The surface covered by this nanobody combined strands, helices and loops of a lipocalin-like domain-containing protein from Cellvibrionales, and it mixed aromatic side chains with charged ones. All structures and binding outcomes here were computed, and none came from an experiment.

The target's sequence was: MQNCPISGAATIITADDIIGAWELREWRIEYEDGKIRHPFGTNACGQILYTHDHRMSAVIMRKTRTRFEQESVRRLTTDQKAYAFDGYFHYSGKWLIEKNQDLVHSVEFSLNPDFIGTKQRRHAALSGSSSLVLSAQEKDNVGVIRHHFLEWQR

The starting nanobody was: QVQLQESGGGLVQAGGSLRLSCTTSGLGGRNVVLSWFRQAPGEEREFVGAISNVDGETDYADSVKGRFTISRDNAKNTFYLQMNSLKTEDTAVYYCAAEFFGFFGPKRPVIYWGQGTQVTVSS

Backbone model:
Amino acid sequence: MQNCPISGAATIITADDIIGAWELREWRIEYEDGKIRHPFGTNACGQILYTHDHRMSAVIMRKTRTRFEQESVRRLTTDQKAYAFDGYFHYSGKWLIEKNQDLVHSVEFSLNPDFIGTKQRRHAALSGSSSLVLSAQEKDNVGVIRHHFLEWQR
Amino acid sequence: QVQLQESGGGLVQAGGSLRLSCTTSGLGGRNVVLSWFRQAPGEEREFVGAISNVDGETDYADSVKGRFTISRDNAKNTFYLQMNSLKTEDTAVYYCAAEFFGFFGPKRPVIYWGQGTQVTVSS
């Protein structure tokens, strides 16, 4: 079987290719045994912004978020706060793209404080000008490998 | 503290049915996946199925699809594995688990396990 060259024309992604606003199509986790999970459901929504001066912001949330309808945020229970925290993801900071196609987010602001000051690396795959897949893997606390895929569109 | 406790295991004849329960505490409204796994003697722990604690989406291993159903009762903090058309191959210790998600962060995801309940399917 004839294959395309290993380094095709679409393997070099520049900052200009990334700049702009993107909307989330899907966030999934693929496991090595074939299991697939959607942490925020199959309808997760989100937005990622990349600016020409190398700032970025990413937000992902569950499409359905039950409103608390409290008079004051101070009246929320611990469980309500956990619900709100667990259904919403955000960080922002600086970005760059490296020659190995890693999109690096240098986190300055985050809902989860453990992200602050970290570098979050994602492999970037671009299809045309309108489809961006960011991926990375992690190990859980028992050593199981989880492959995250985030599919962004514009 | 997150705690999980299985119950409902026992001896059942092939073709029969059994319902397992997993009573949970410490989950609140957290975004977790509630799962059943099983382990037969001499084998690795095998995924059986899962349900999302938030939106109720389910997923099943191919070996149990159409025979097993996962459901939940949030008022009782309990989720269930309904096992129908049981086969001798379903004999195992069944575990419930709660998996919390992390996303590309400095912390790994956390999974909590129950102690297990024996299911024995006789011919």

Residues were numbered sequentially along each chain, with no antibody numbering scheme. Every mutation was made in the binder, and each mutant was compared with the current lead, the best design up to that point.

## R30->Y

The first mutation exchanged a CDR1 arginine for tyrosine. The starting design had no reliable placement on the target, so the arginine's partners were unknown. Predicted affinity fell. The mutant could not be placed either, leaving no contacts to explain why.

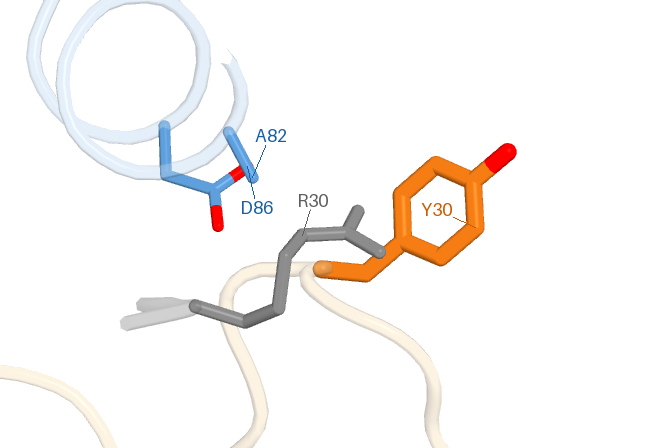
R30->Y is shown with target A82 and D86, with the old side chain gray, the new one orange and target residues blue. The close-ups each come from a single predicted structure, whose polar contacts are dashed; the text follows the consensus of the predictions, so the two can differ.

## R108->E

The next mutant reversed a charge in CDR3, at another arginine whose partners were unknown. It came out behind in the prediction. Its position on the target was also uncertain, and the starting design remained the current lead.

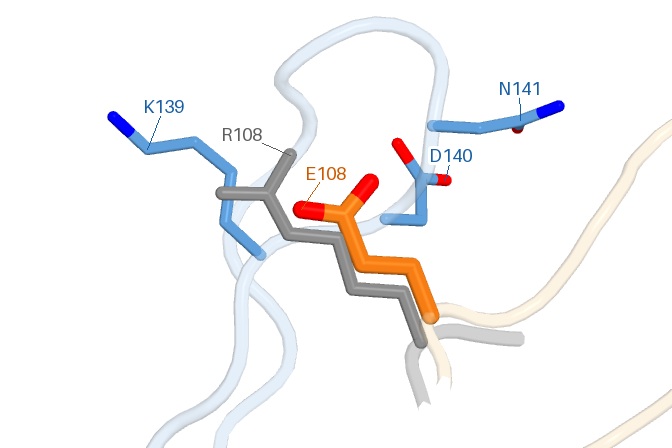
R108->E is shown with target K139, D140 and N141.

## F104->L

Also in CDR3, a phenylalanine with no assignable contacts became leucine. This mutant was predicted to bind more tightly and became the current lead. The model now settled on a binding arrangement: L104 lay against target A136, Q137, E138 and H148, and its backbone hydrogen-bonded to target R122. Leucine is hydrophobic but smaller than phenylalanine, and it may have fitted these strands better than a rigid ring.

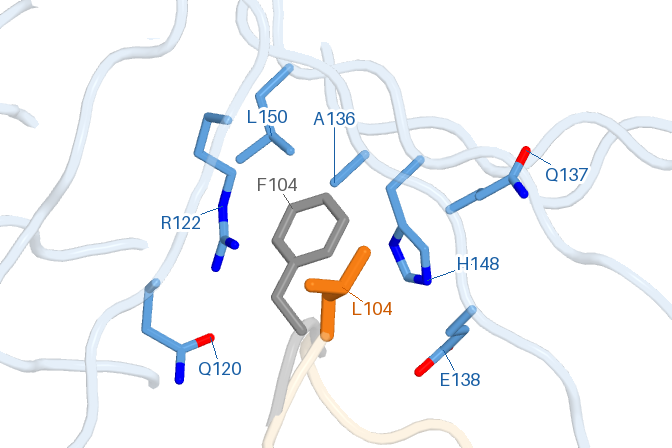
F104->L is shown with target residues including R122, A136, Q137, E138 and H148.

## G29->Y

Tyrosine replaced a CDR1 glycine that had only grazed target D79, A82 and Y83. Predicted binding was weaker, and the complex was no longer well defined. There may have been too little room for a ring, or the loop may have needed glycine's flexibility.

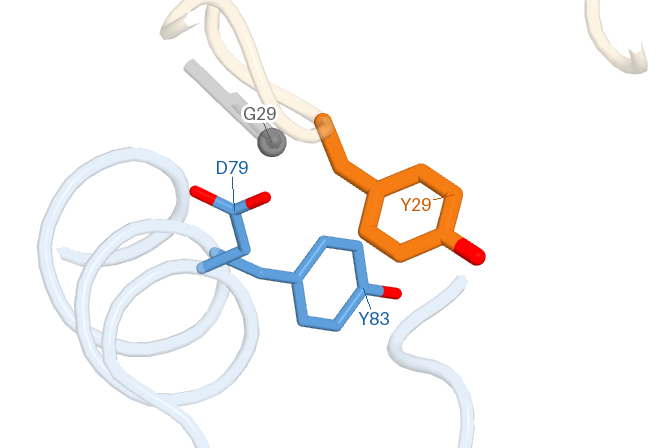
G29->Y is shown with target D79 and Y83.

## F103->M and P106->F

Two CDR3 residues changed together. F103 had rested against target W27, I60, F89, R122 and L150, a largely hydrophobic group, while P106 had met target D114, F115 and T118. The mutant underperformed badly in silico and had no dependable placement. Losing an aromatic ring or a loop-shaping proline could each have been costly, but the two effects could not be separated.

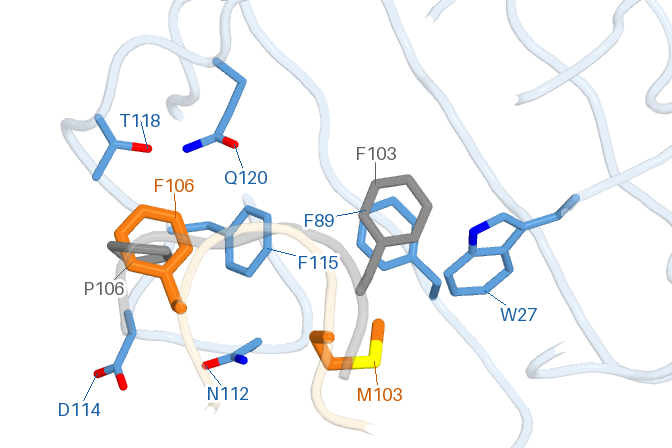
F103->M and P106->F are shown with target residues including W27, F89, D114, F115 and T118.

## R30->S

In the current lead, R30 lay against target A82 and D86 and formed a salt bridge with the latter. With serine there, the design was predicted to bind more weakly, and its orientation became uncertain. The salt bridge may have helped position CDR1 in this version of the binder.

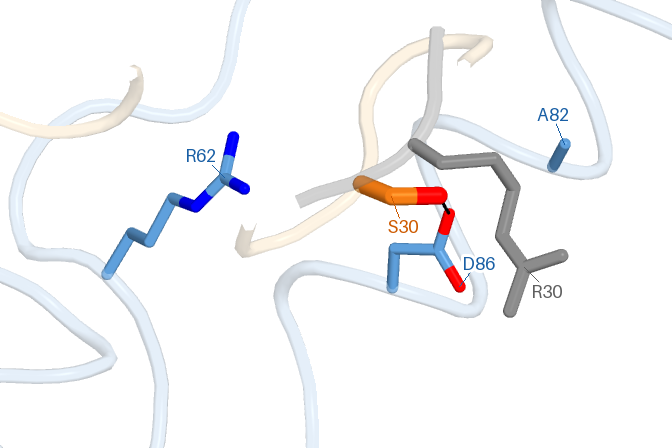
R30->S is shown with target R62, A82 and D86.

## P109->I

Isoleucine replaced a CDR3 proline that had contacted target E138, K139, D140 and R146 and shared a backbone-to-backbone hydrogen bond with target N141. Predicted affinity fell sharply, and no trustworthy complex emerged. Proline restricts the backbone, so it plausibly held a shape that isoleucine, although also nonpolar, could not maintain.

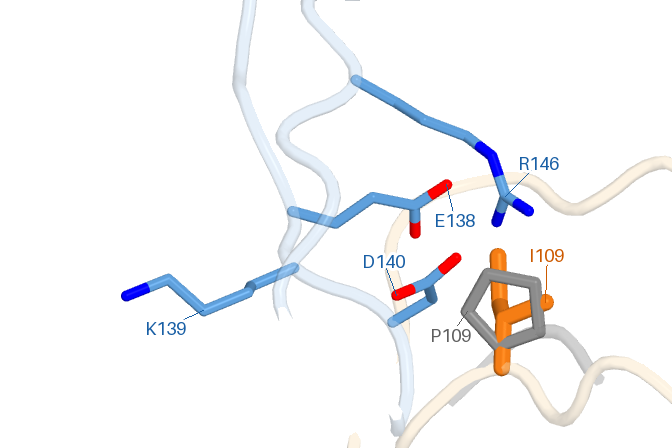
P109->I is shown with target E138, K139, D140 and R146.

## G28->R and I111->T

This mutant altered two loops. G28 in CDR1 had brushed target D79, while I111 in CDR3 had leaned on target V142 and hydrogen-bonded through its backbone to target N141. The pair came out ahead in the prediction, and both mutations were carried forward.

R28 now lay against target D79, and T111 kept the backbone bond but gave up the V142 contact. A positive side chain near an aspartate may have helped, although no salt bridge appeared and neither mutation was tried alone.

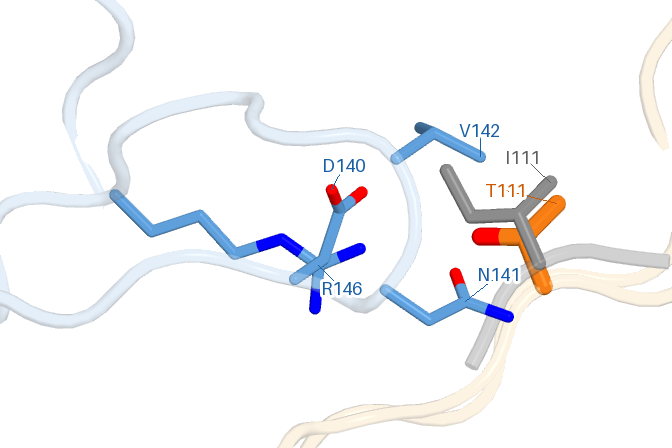
I111->T is shown with target D140, N141, V142 and R146.

## F101->L

Leucine replaced a CDR3 phenylalanine that had sat against target I29, R37 and P39. Predicted binding was essentially unchanged, and the current lead kept its phenylalanine. L101 still reached target R37 and P39, but not I29. Elsewhere, binder V54 gained target P39 and F40, while binder L104 lost its packing against target R122 and H148. Gains and losses may have roughly cancelled.

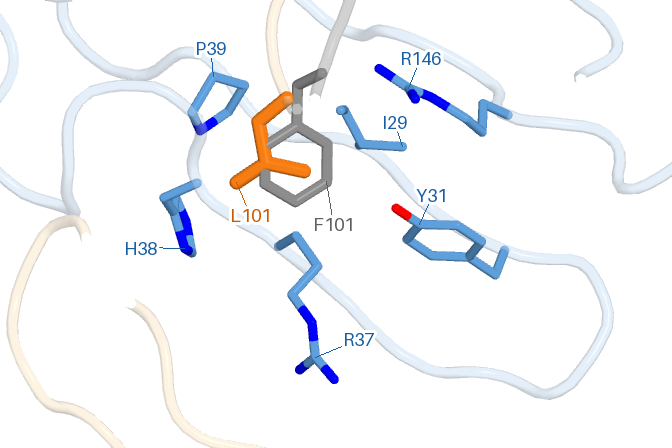
F101->L is shown with target residues including I29, R37, H38 and P39.

## R30->S in a new background

Serine was tried at position 30 again, now with R28 and T111 present. R30 still formed its salt bridge with target D86. The mutant outperformed the current lead in silico and took its place.

S30 made only glancing contact with target R62 and D86. In CDR2, however, V54 gained target P39 and F40, and D55 gained target G41, while P106 in CDR3 lost target F115 and T118. The same mutation had thus gone opposite ways in two backgrounds. Perhaps the earlier pair of mutations had made the salt bridge dispensable, letting a small residue ease the binder into a different fit.

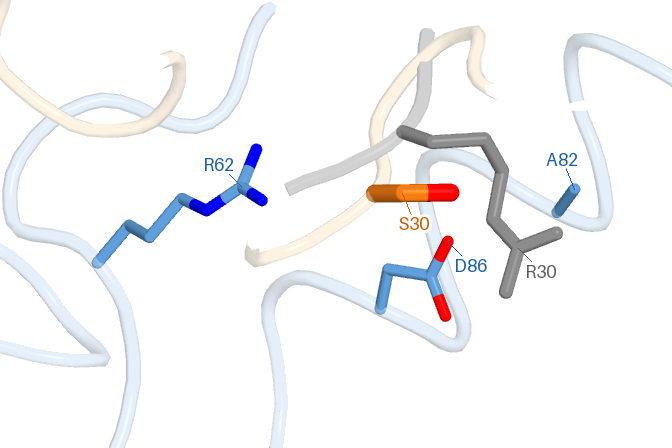
R30->S is shown with target R62, A82 and D86.

## V110->L

A CDR3 valine that had scarcely reached target N141 was lengthened to leucine. Predicted binding was much weaker. L110 made fuller contact with N141, and binder E99 gained a salt bridge with target R37. But binder N31 and D55 lost their hydrogen bonds to the target backbone at P39 and T42, respectively. The extra bulk may have shifted the binder away from that target loop.

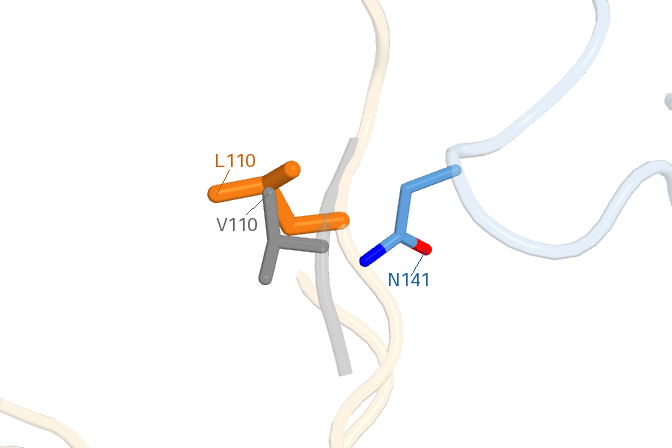
V110->L is shown with target N141.

## S52->E and V110->L

The same leucine was then paired with a glutamate in CDR2. S52 had made no lasting target contact, and V110 had only skimmed target N141. This mutant came out far behind in the prediction. L110 again met N141, and E52 lightly touched target H38 and R62. Binder N31 lost its bond to target P39, and binder V54 lost target P39 and F40. The pair alone could not reveal the glutamate's share of the cost.

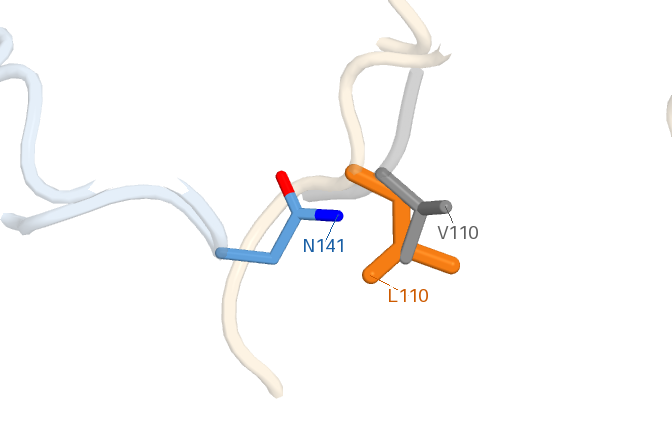
V110->L is shown with target N141.

## S52->E

Glutamate was next introduced by itself, in place of a serine with no consistent target partner. Predicted affinity dropped steeply. E52 found no consistent partner either, yet binder N31 and V54 lost the same contacts as in the double mutant. The effect was probably indirect, with a larger, charged residue disturbing how the binder's loops sat.

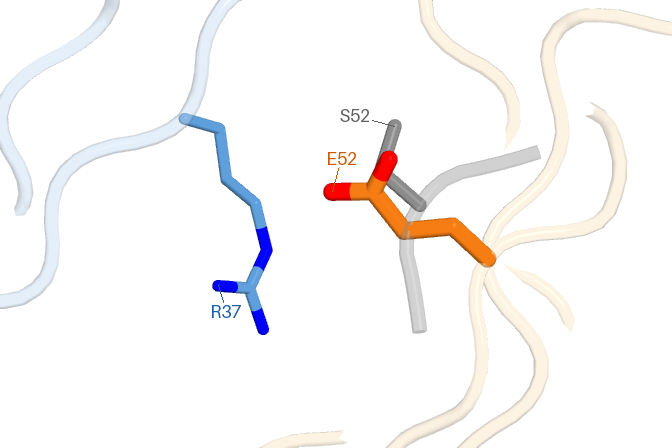
S52->E is shown with target R37.

## F101->T and P109->A

Two CDR3 side chains were made smaller. F101 had covered target I29, R37, H38 and P39, and P109 had met target E138, D140 and R146 while bonding to the backbone of N141. The mutant was predicted to bind far more weakly and could not be reliably positioned. That echoed the earlier replacement of P109, although losing hydrophobic bulk at position 101 could also have been responsible.

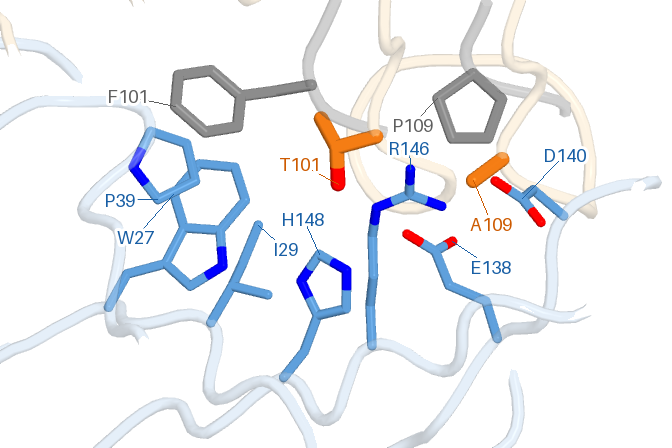
F101->T and P109->A are shown with target residues including I29, P39, E138, D140 and R146.

## S30->F

Phenylalanine replaced the CDR1 serine, which had been in faint contact with target R62 and D86. The design underperformed by a wide margin in silico. F30 settled against target A82 and Y83, and its backbone bonded to target D86, but binder N31 and V54 again lost their hold around target P39. The ring may have drawn CDR1 toward the helix at the expense of that loop.

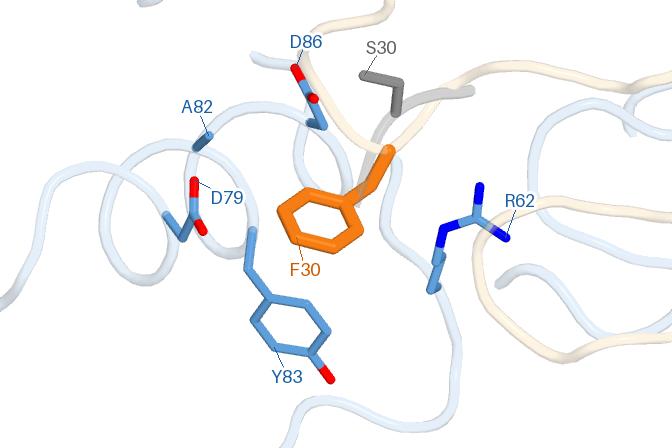
S30->F is shown with target R62, D79, A82, Y83 and D86.

## G105->S

Serine replaced a CDR3 glycine that had just brushed target F115 and E138. Predicted affinity fell a long way. S105 only grazed target N112 and F115. Despite gains elsewhere, including a salt bridge from binder E99 to target R146, binder N31 and V54 lost target P39, and binder D55 lost target G41. Glycine may have allowed a turn that even a small side chain disturbed.

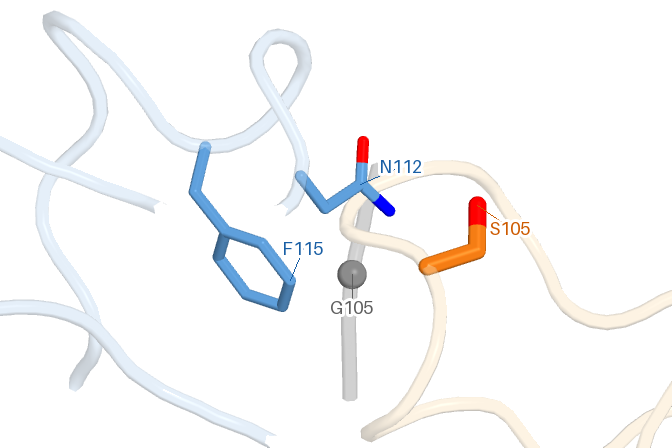
G105->S is shown with target N112 and F115.

## What the predictions favored

The best design carried G28->R, R30->S, F104->L and I111->T. It was predicted to bind far more tightly than the start, with moderate confidence in the modelled interface.

Its sequence was: QVQLQESGGGLVQAGGSLRLSCTTSGLRGSNVVLSWFRQAPGEEREFVGAISNVDGETDYADSVKGRFTISRDNAKNTFYLQMNSLKTEDTAVYYCAAEFFGFLGPKRPVTYWGQGTQVTVSS

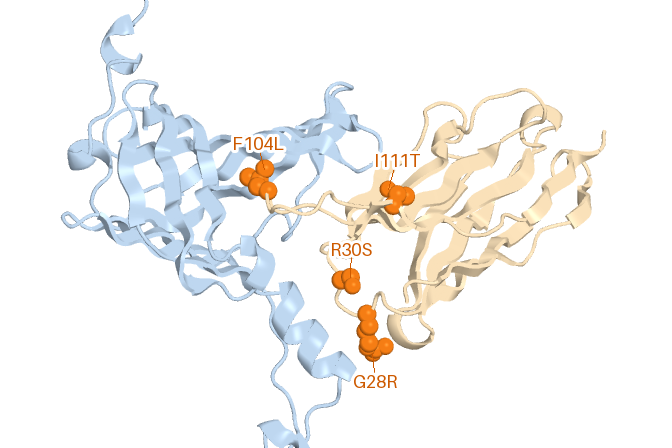
The whole final complex is shown with the target pale blue, the binder pale orange and side chains that differ from the start as orange spheres.

CDR3 carried much of the interface. The predictions favored leucine over phenylalanine at binder position 104, against the target strands, along with glycine at 105 and proline at 109. Binder F103 supplied an aromatic ring to target W27, P39, F40 and F89, though it was never changed alone. Position 101 accepted either of two sizeable hydrophobic residues, phenylalanine or leucine. Binder D59 and K107 formed salt bridges with target R37 and D114, respectively, but their importance went untested.

In the other loops, the favored arrangement kept the binder's polar N31, nonpolar V54 and acidic D55 against the target stretch from P39 to T42. R28 and T111 were favored as a pair, and serine at 30 only once that pair was present.

The predictions argued against aromatic rings at binder positions 29 and 30, glutamate at 52, leucine at 110 and, in the starting design, glutamate at 108. Above all, they favored preserving the hold on the target's P39 loop, since mutants that traded it for new contacts elsewhere came out far behind in the prediction.